The target is a periplasmic biopolymer transport protein from Sphaerotilus, possibly a single domain of it.

Target sequence: MVLTDSDWVRVPEIEYPLASRRLKEEGTVIVRALIDTRGTPKQVALQRSSGHARLDQAALRAAMGARVKPRTENGVPFEFWIAMPLAFELE

Starting nanobody, numbered sequentially along the chain: QVQLVESGGGLVQPGGRLRLSCAASGFTFFFYKMQWYRQSPGTERELVAAISAHTNRKDYGDSVKGRFTISRDNAKTTVYLEMNSLKPEDTATYYCSASLLEETYWGRGTQVTVSS

In silico complex, binder last:
Amino acid sequence: MVLTDSDWVRVPEIEYPLASRRLKEEGTVIVRALIDTRGTPKQVALQRSSGHARLDQAALRAAMGARVKPRTENGVPFEFWIAMPLAFELE
Amino acid sequence: QVQLVESGGGLVQPGGRLRLSCAASGFTFFFYKMQWYRQSPGTERELVAAISAHTNRKDYGDSVKGRFTISRDNAKTTVYLEMNSLKPEDTATYYCSASLLEETYWGRGTQVTVSS
């Protein structure tokens, strides 16, 4: 399912792990999330690792905090998968 | 349908300032690295400025560093380029770009002309 900006109630918010800042770790994680009928992530999984476990775990946590508008088909809400690419780039 | 629409270009005297805007739609703006490129006739398109998707990382081309500032407003799905101390060498078509991994989108460009 492809989303645009109006589909989000709350975008994922990443928190850069302190150890990753110290070690200069960077990369992009792609998280897949199963969105339940209320627009809440019910399951998250790595689709693509950044190559750094701490960044991957931070991305999974960020994805769990996201909220999406519920989707309906003929007035009936349904569950759907989305992808959340989350880039970790140091200042 | 993805759209990147630049505005704010025009004719300005040397030493002047301009602010370019790029309004984005048709994708989740928050996930994308945003960039400004420029191109003069007979030259290759060159990077002017880039801003990361989720952090405050900004990068600038050497010739504009200290004079130009890139910023983004995720609530307005808009990226900006504040251009100060403009020189005739800054004359170009300026393009907005959005990229994520191997995916890149381009705007149509806006003309900036710096001339007496």

All structures and effects described here come from computation, and none has been measured in an experiment.

What happens when the binder's CDR1 is edited from phenylalanine 27 to proline? Predicted affinity is essentially unchanged, so the starting design remains the template. Phenylalanine only grazes the target's Leu3, Thr4 and Asp5, while proline rests against its Val2, and the binder's Thr28 gains a backbone hydrogen bond with target Leu3. The aromatic ring seems to contribute little.

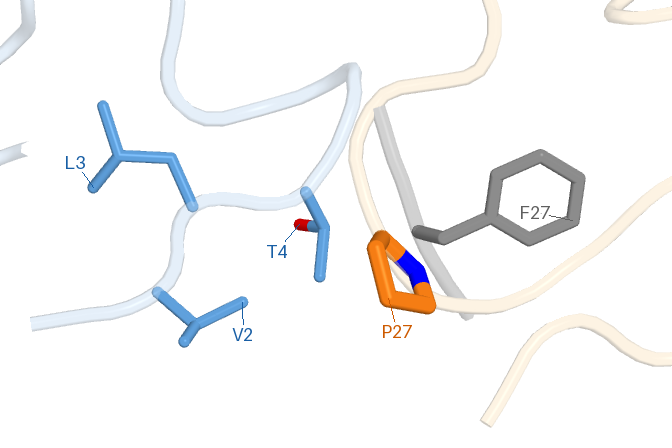
Phenylalanine 27 to proline beside target Val2, Leu3 and Thr4, with the old side chain gray, the new one orange and target residues blue. Here and below, any dashes link polar atoms that lie close in one sampled model; the discussion ignores those that don't recur across predictions.

How does CDR1 respond to glycine 26 to tyrosine, threonine 28 to phenylalanine and phenylalanine 31 to threonine together? The variant is computed to be strongly unfavorable, with no reliable binding pose. In the template, Thr28 hydrogen-bonds to the target's Trp8 and Leu3 backbone, and Phe31 lies against its Trp8, Pro12, Met84, Pro85 and Leu86. Losing either the hydroxyl or the ring could be costly, but their effects cannot be separated here.

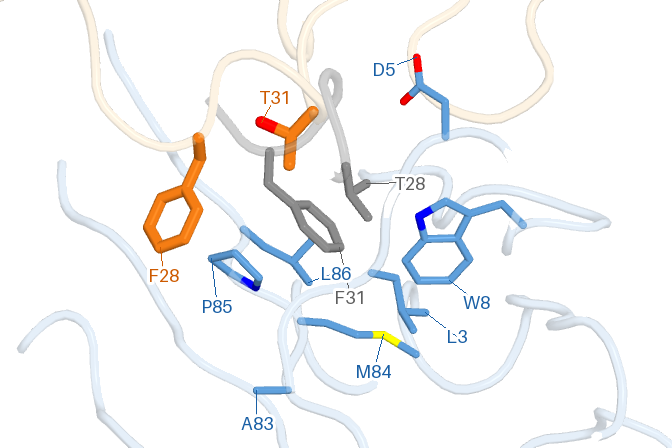
Phenylalanine 31 to threonine and threonine 28 to phenylalanine near target Leu3, Trp8 and Met84 to Leu86.

What about threonine 28 to alanine, joined in CDR2 by serine 52 to leucine and histidine 54 to phenylalanine? This set is expected to reduce affinity greatly. Ala28 cannot make threonine's side-chain hydrogen bonds, and Phe54 keeps contact with target Ile14 and Leu86 but loses the bond to the Ala87 backbone. Leu52 spreads across target Glu89 to Glu91, while the binder's Thr55 loses its hydrogen bond to Glu89 and its Arg57 loses a salt bridge to Glu26. No single edit can be blamed.

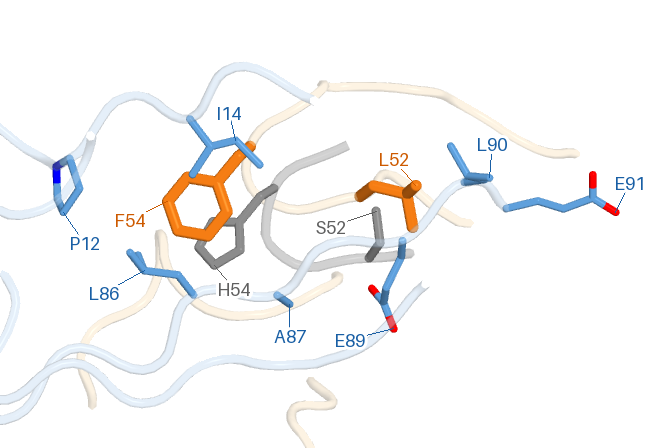
Histidine 54 to phenylalanine and serine 52 to leucine near target Ile14, Leu86 and Glu89 to Glu91.

Does serine 52 to alanine matter on its own? It is computed to be neutral, and the template stays. Contact with the target's Glu89 becomes lighter, and the serine hydroxyl appears dispensable.

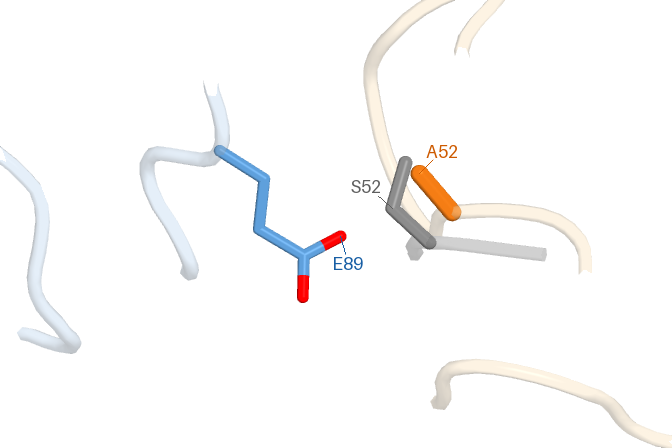
Serine 52 to alanine beside target Glu89.

What follows from glycine 26 to leucine, phenylalanine 31 to tyrosine and, in CDR3, leucine 101 to lysine? A large reduction in affinity is expected, and the complex cannot be modelled with confidence. The binder's Leu101 normally packs against the target's Thr28, Ile30 and Arg48. Lysine might be repelled by that arginine, and a hydroxyl might sit poorly in the nonpolar surroundings of position 31, though both ideas are conjecture.

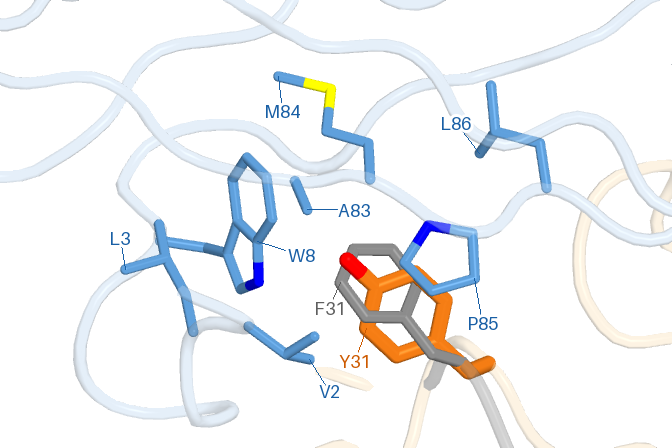
Phenylalanine 31 to tyrosine near target Trp8 and Ala83 to Leu86.

How does serine 52 to proline fare? It is computed to be unfavorable. Proline only brushes target Glu89, but so does the harmless alanine, so the likelier cause is proline's constraint on the CDR2 backbone. The binder's Thr55 loses its hydrogen bond to Glu89 and its Arg57 leaves Leu90, which a new salt bridge from its Glu102 to target Arg48 does not offset.

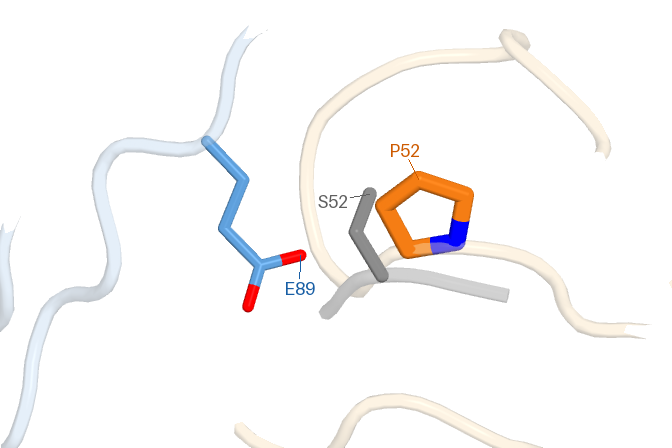
Serine 52 to proline beside target Glu89.

Where do serine 52 to alanine, histidine 54 to phenylalanine and threonine 104 to arginine lead? The combination is expected to enhance affinity and becomes the template. Phe54 gives up histidine's hydrogen bond but lies against target Ile14, Leu86 and Ala87, a nonpolar patch well suited to a phenyl ring. Ala52 packs against target Glu89, which gains a salt bridge from the binder's Lys33, and the binder's Thr55 reaches target Tyr16. Arg104, in CDR3, makes no lasting contact. Phe54 is a plausible contributor, but it is not tested alone.

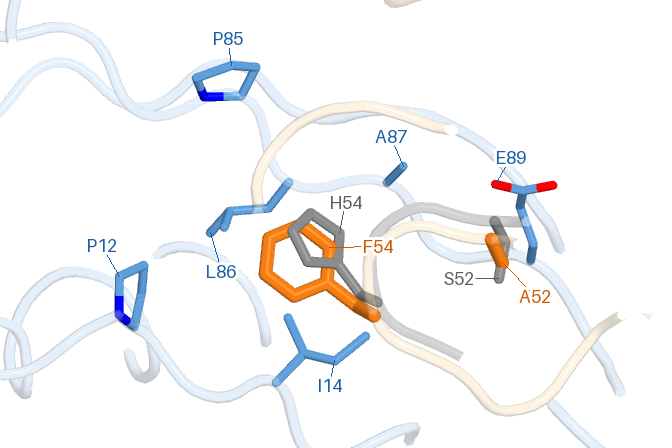
Histidine 54 to phenylalanine and serine 52 to alanine near target Ile14, Leu86, Ala87 and Glu89.

What is the effect of phenylalanine 27 to valine, phenylalanine 30 to alanine and leucine 100 to lysine? Together they are computed to be highly unfavorable. Val27 gains a backbone hydrogen bond with target Asp5, while Ala30 keeps Val11 but loses Trp8 and Pro12. Lys100 still meets target Pro85, bringing a charge to a nonpolar ring, and the binder's Leu101 loses target Arg48. That charge is one possible cause among several.

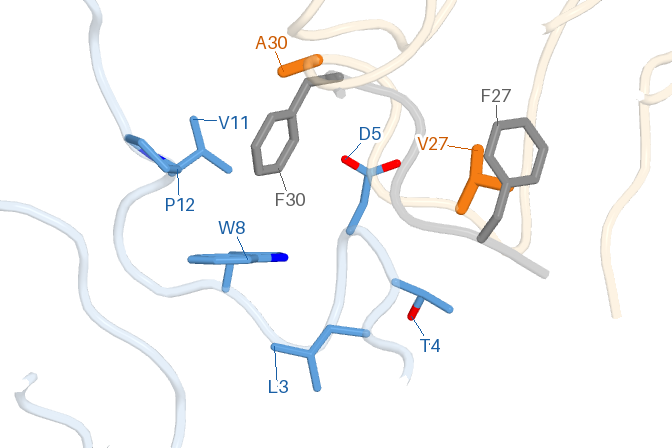
Phenylalanine 30 to alanine and phenylalanine 27 to valine near target Asp5, Trp8, Val11 and Pro12.

And glycine 26 to asparagine with phenylalanine 29 to leucine and phenylalanine 31 to methionine? This variant is expected to reduce affinity. Asn26 hardly engages the target, and Leu29 preserves the backbone hydrogen bond to its Asp5. Met31 touches target Trp8, Pro12 and Pro85 but not Met84, perhaps fitting less well than a flat ring. The binder also loses its Lys33 salt bridge and some Phe30 packing.

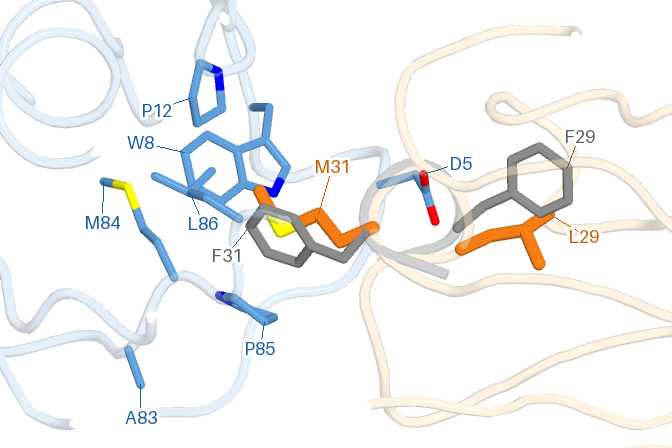
Phenylalanine 31 to methionine and phenylalanine 29 to leucine near target Asp5, Trp8, Pro12 and Pro85.

What does phenylalanine 31 to tryptophan do by itself? The edit is computed to be unfavorable. The larger ring adds target Pro12 and Leu86 to the template's Trp8, Met84 and Pro85, so the contacts do not explain the result. The site may simply suit phenylalanine's size and shape better.

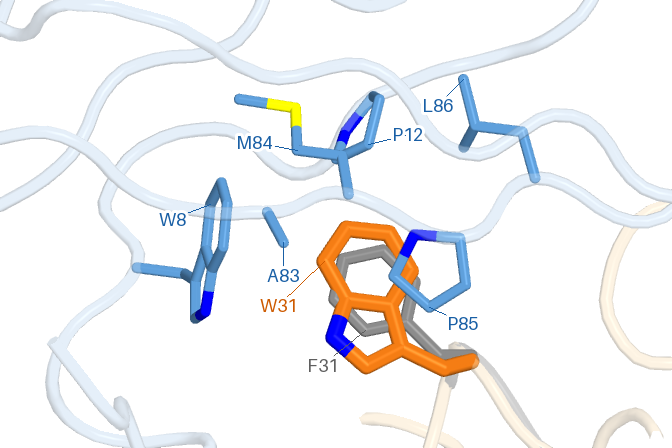
Phenylalanine 31 to tryptophan among target Trp8, Pro12, Met84, Pro85 and Leu86.

How do glycine 26 to asparagine, phenylalanine 29 to methionine and phenylalanine 30 to tyrosine compare with the template? Affinity is expected to stay about level, and they are not kept. Met29 retains the backbone bond to target Asp5, and Tyr30 trades packing on Trp8 for a hydrogen bond to the Pro12 backbone. CDR1 gains backbone bonds while CDR2 sheds some packing. The tolerance of Asn26 and of a new side chain at 29 points toward Met31 as the earlier liability, without proving it.

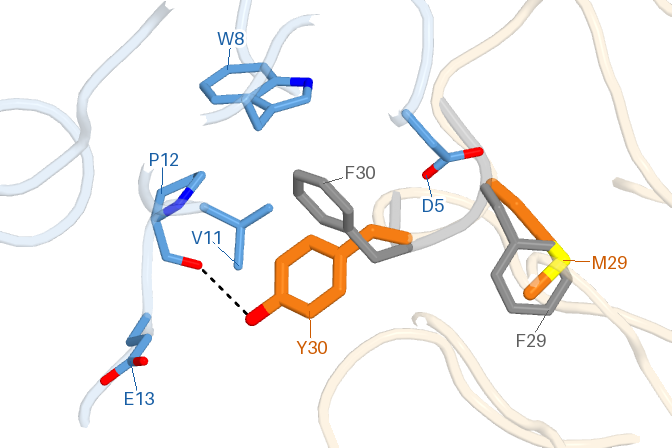
Phenylalanine 30 to tyrosine and phenylalanine 29 to methionine near target Asp5, Val11 and Pro12.

What comes of the binder's threonine 28 to leucine? This single edit is expected to reduce affinity sharply. Leucine packs against target Leu3 and Thr4 but loses both the hydrogen bond to the Leu3 backbone and the contact with Trp8. A small hydroxyl-bearing side chain seems important here, which also fits the variants carrying alanine or phenylalanine.

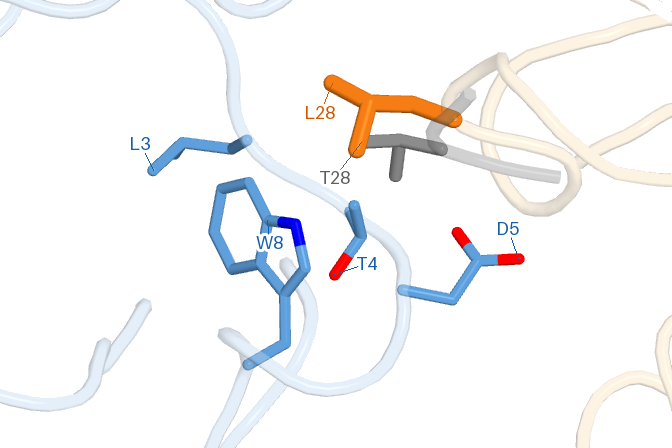
Threonine 28 to leucine near target Leu3, Thr4 and Trp8.

What does leucine 100 to valine change? It is computed to be favorable and is carried into the template. Valine still packs against target Pro85, while the binder's Phe31 gains Pro12 and Leu86 and its Thr28 gains a backbone bond with Leu3. The shorter nonpolar side chain may let CDR1 settle more closely.

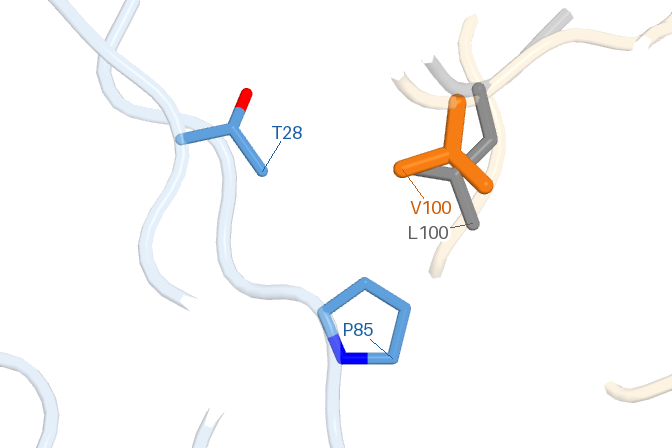
Leucine 100 to valine beside target Thr28 and Pro85.

Now what of phenylalanine 29 to leucine, phenylalanine 54 to leucine and valine 100 to aspartate? They are computed to be very unfavorable. Leu29 and Leu54 keep their predecessors' target partners, but Asp100 leaves Pro85 and merely skims the target's Thr28. The binder's Phe30 and Ala52 also lose packing. As with lysine, charge at position 100 is a reasonable suspect, though it is never isolated.

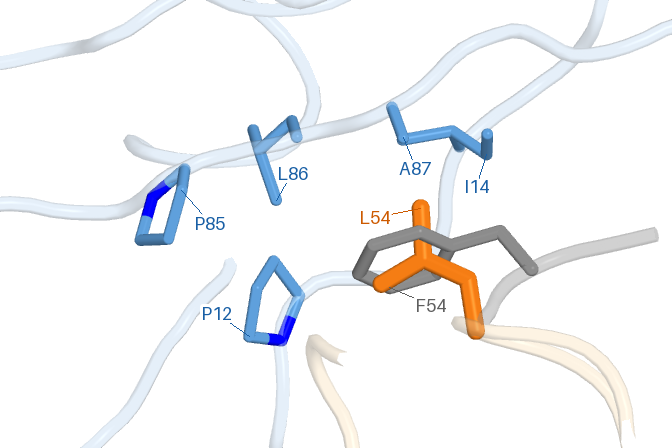
Phenylalanine 54 to leucine near target Ile14, Leu86 and Ala87.

How does the design respond to phenylalanine 30 to alanine, tyrosine 32 to tryptophan and glutamate 103 to aspartate? The variant is expected to enhance affinity, making it the new template. Ala30 keeps only target Val11, the binder's Thr28 loses its backbone-to-backbone bond with Leu3, and positions 32 and 103 have no steady target contact before or after. The contacts therefore leave the gain unexplained. Still, a ring at 30 is evidently optional, which shifts suspicion for the earlier Ala30 variant toward Val27 or Lys100.

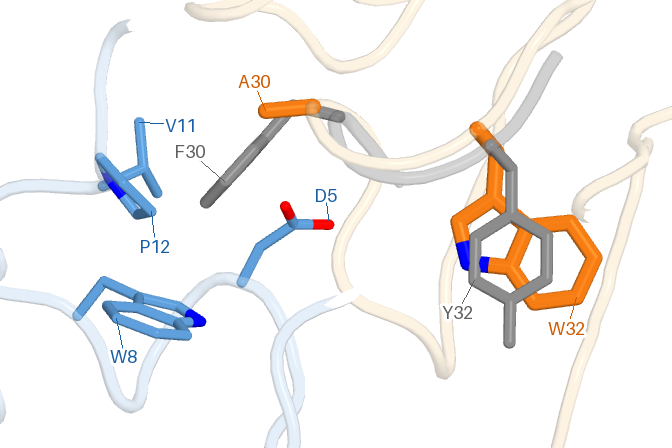
Phenylalanine 30 to alanine and tyrosine 32 to tryptophan near target Trp8, Val11 and Pro12.

What is the result of threonine 55 to tyrosine in CDR2? A large drop in affinity is expected. Tyrosine packs against target Ile14 and Tyr16 and hydrogen-bonds to their backbones, but gives up threonine's bond to the Glu89 backbone. The binder's neighboring Asn56 also loses its hold on Glu91, suggesting that the bulky ring draws the loop away from that stretch.

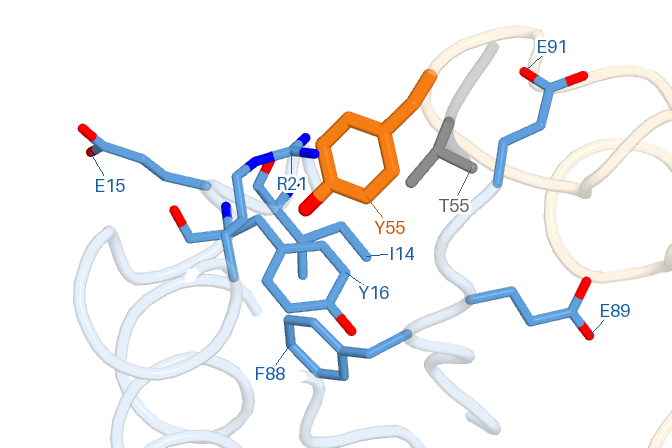
Threonine 55 to tyrosine near target Ile14, Tyr16, Glu89 and Glu91.

Does glycine 26 to histidine make a difference? It is computed to be about neutral and is not adopted. Both residues only graze the target's Thr4, consistent with a position at the rim of the interface.

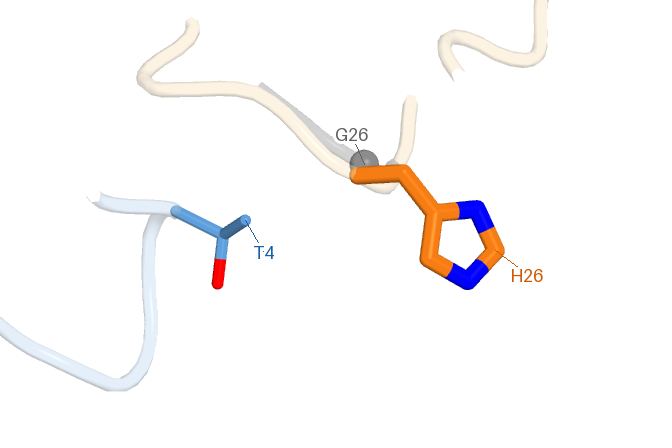
Glycine 26 to histidine beside target Thr4.

The best design overall is thus the template carrying Ala30, Trp32, Ala52, Phe54, Val100, Asp103 and Arg104. It has a confidently modelled interface and is expected to bind far more strongly than the start.

Final sequence: QVQLVESGGGLVQPGGRLRLSCAASGFTFAFWKMQWYRQSPGTERELVAAIAAFTNRKDYGDSVKGRFTISRDNAKTTVYLEMNSLKPEDTATYYCSASVLEDRYWGRGTQVTVSS

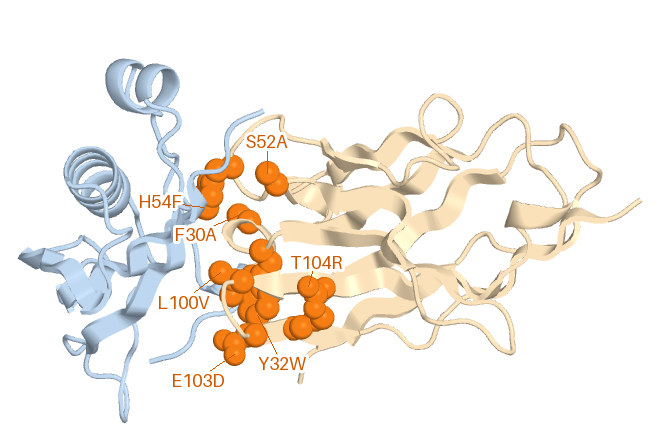
The final complex, with the target pale blue, the binder pale orange and side chains that differ from the start as orange spheres.

What, then, does this target want from a binder? In CDR1, the predictions favor threonine at 28, hydrogen-bonding to target Leu3 and Trp8, and phenylalanine at 31, lying against Trp8, Pro12 and Met84 to Leu86. In CDR2, they favor a small residue at 52, a nonpolar ring at 54 over target Ile14, Leu86 and Ala87, and threonine at 55 bonded to the Glu89 backbone. In CDR3, they favor valine at 100 against target Pro85, with Leu101 retained beside Ile30. Salt bridges from the binder's Lys33, Arg57 and Glu102 to the target's Glu89, Glu26 and Arg48 complete the modelled interface, while binder positions 26, 27, 29 and 30 allow some variety.

The predictions argue against leucine at 28, tryptophan at 31, proline at 52 and tyrosine at 55, and less directly against charge at 100 or 101. They favor side chains that fit closely and preserve the hydrogen bonds to the target's backbone over larger ones that simply touch more of it.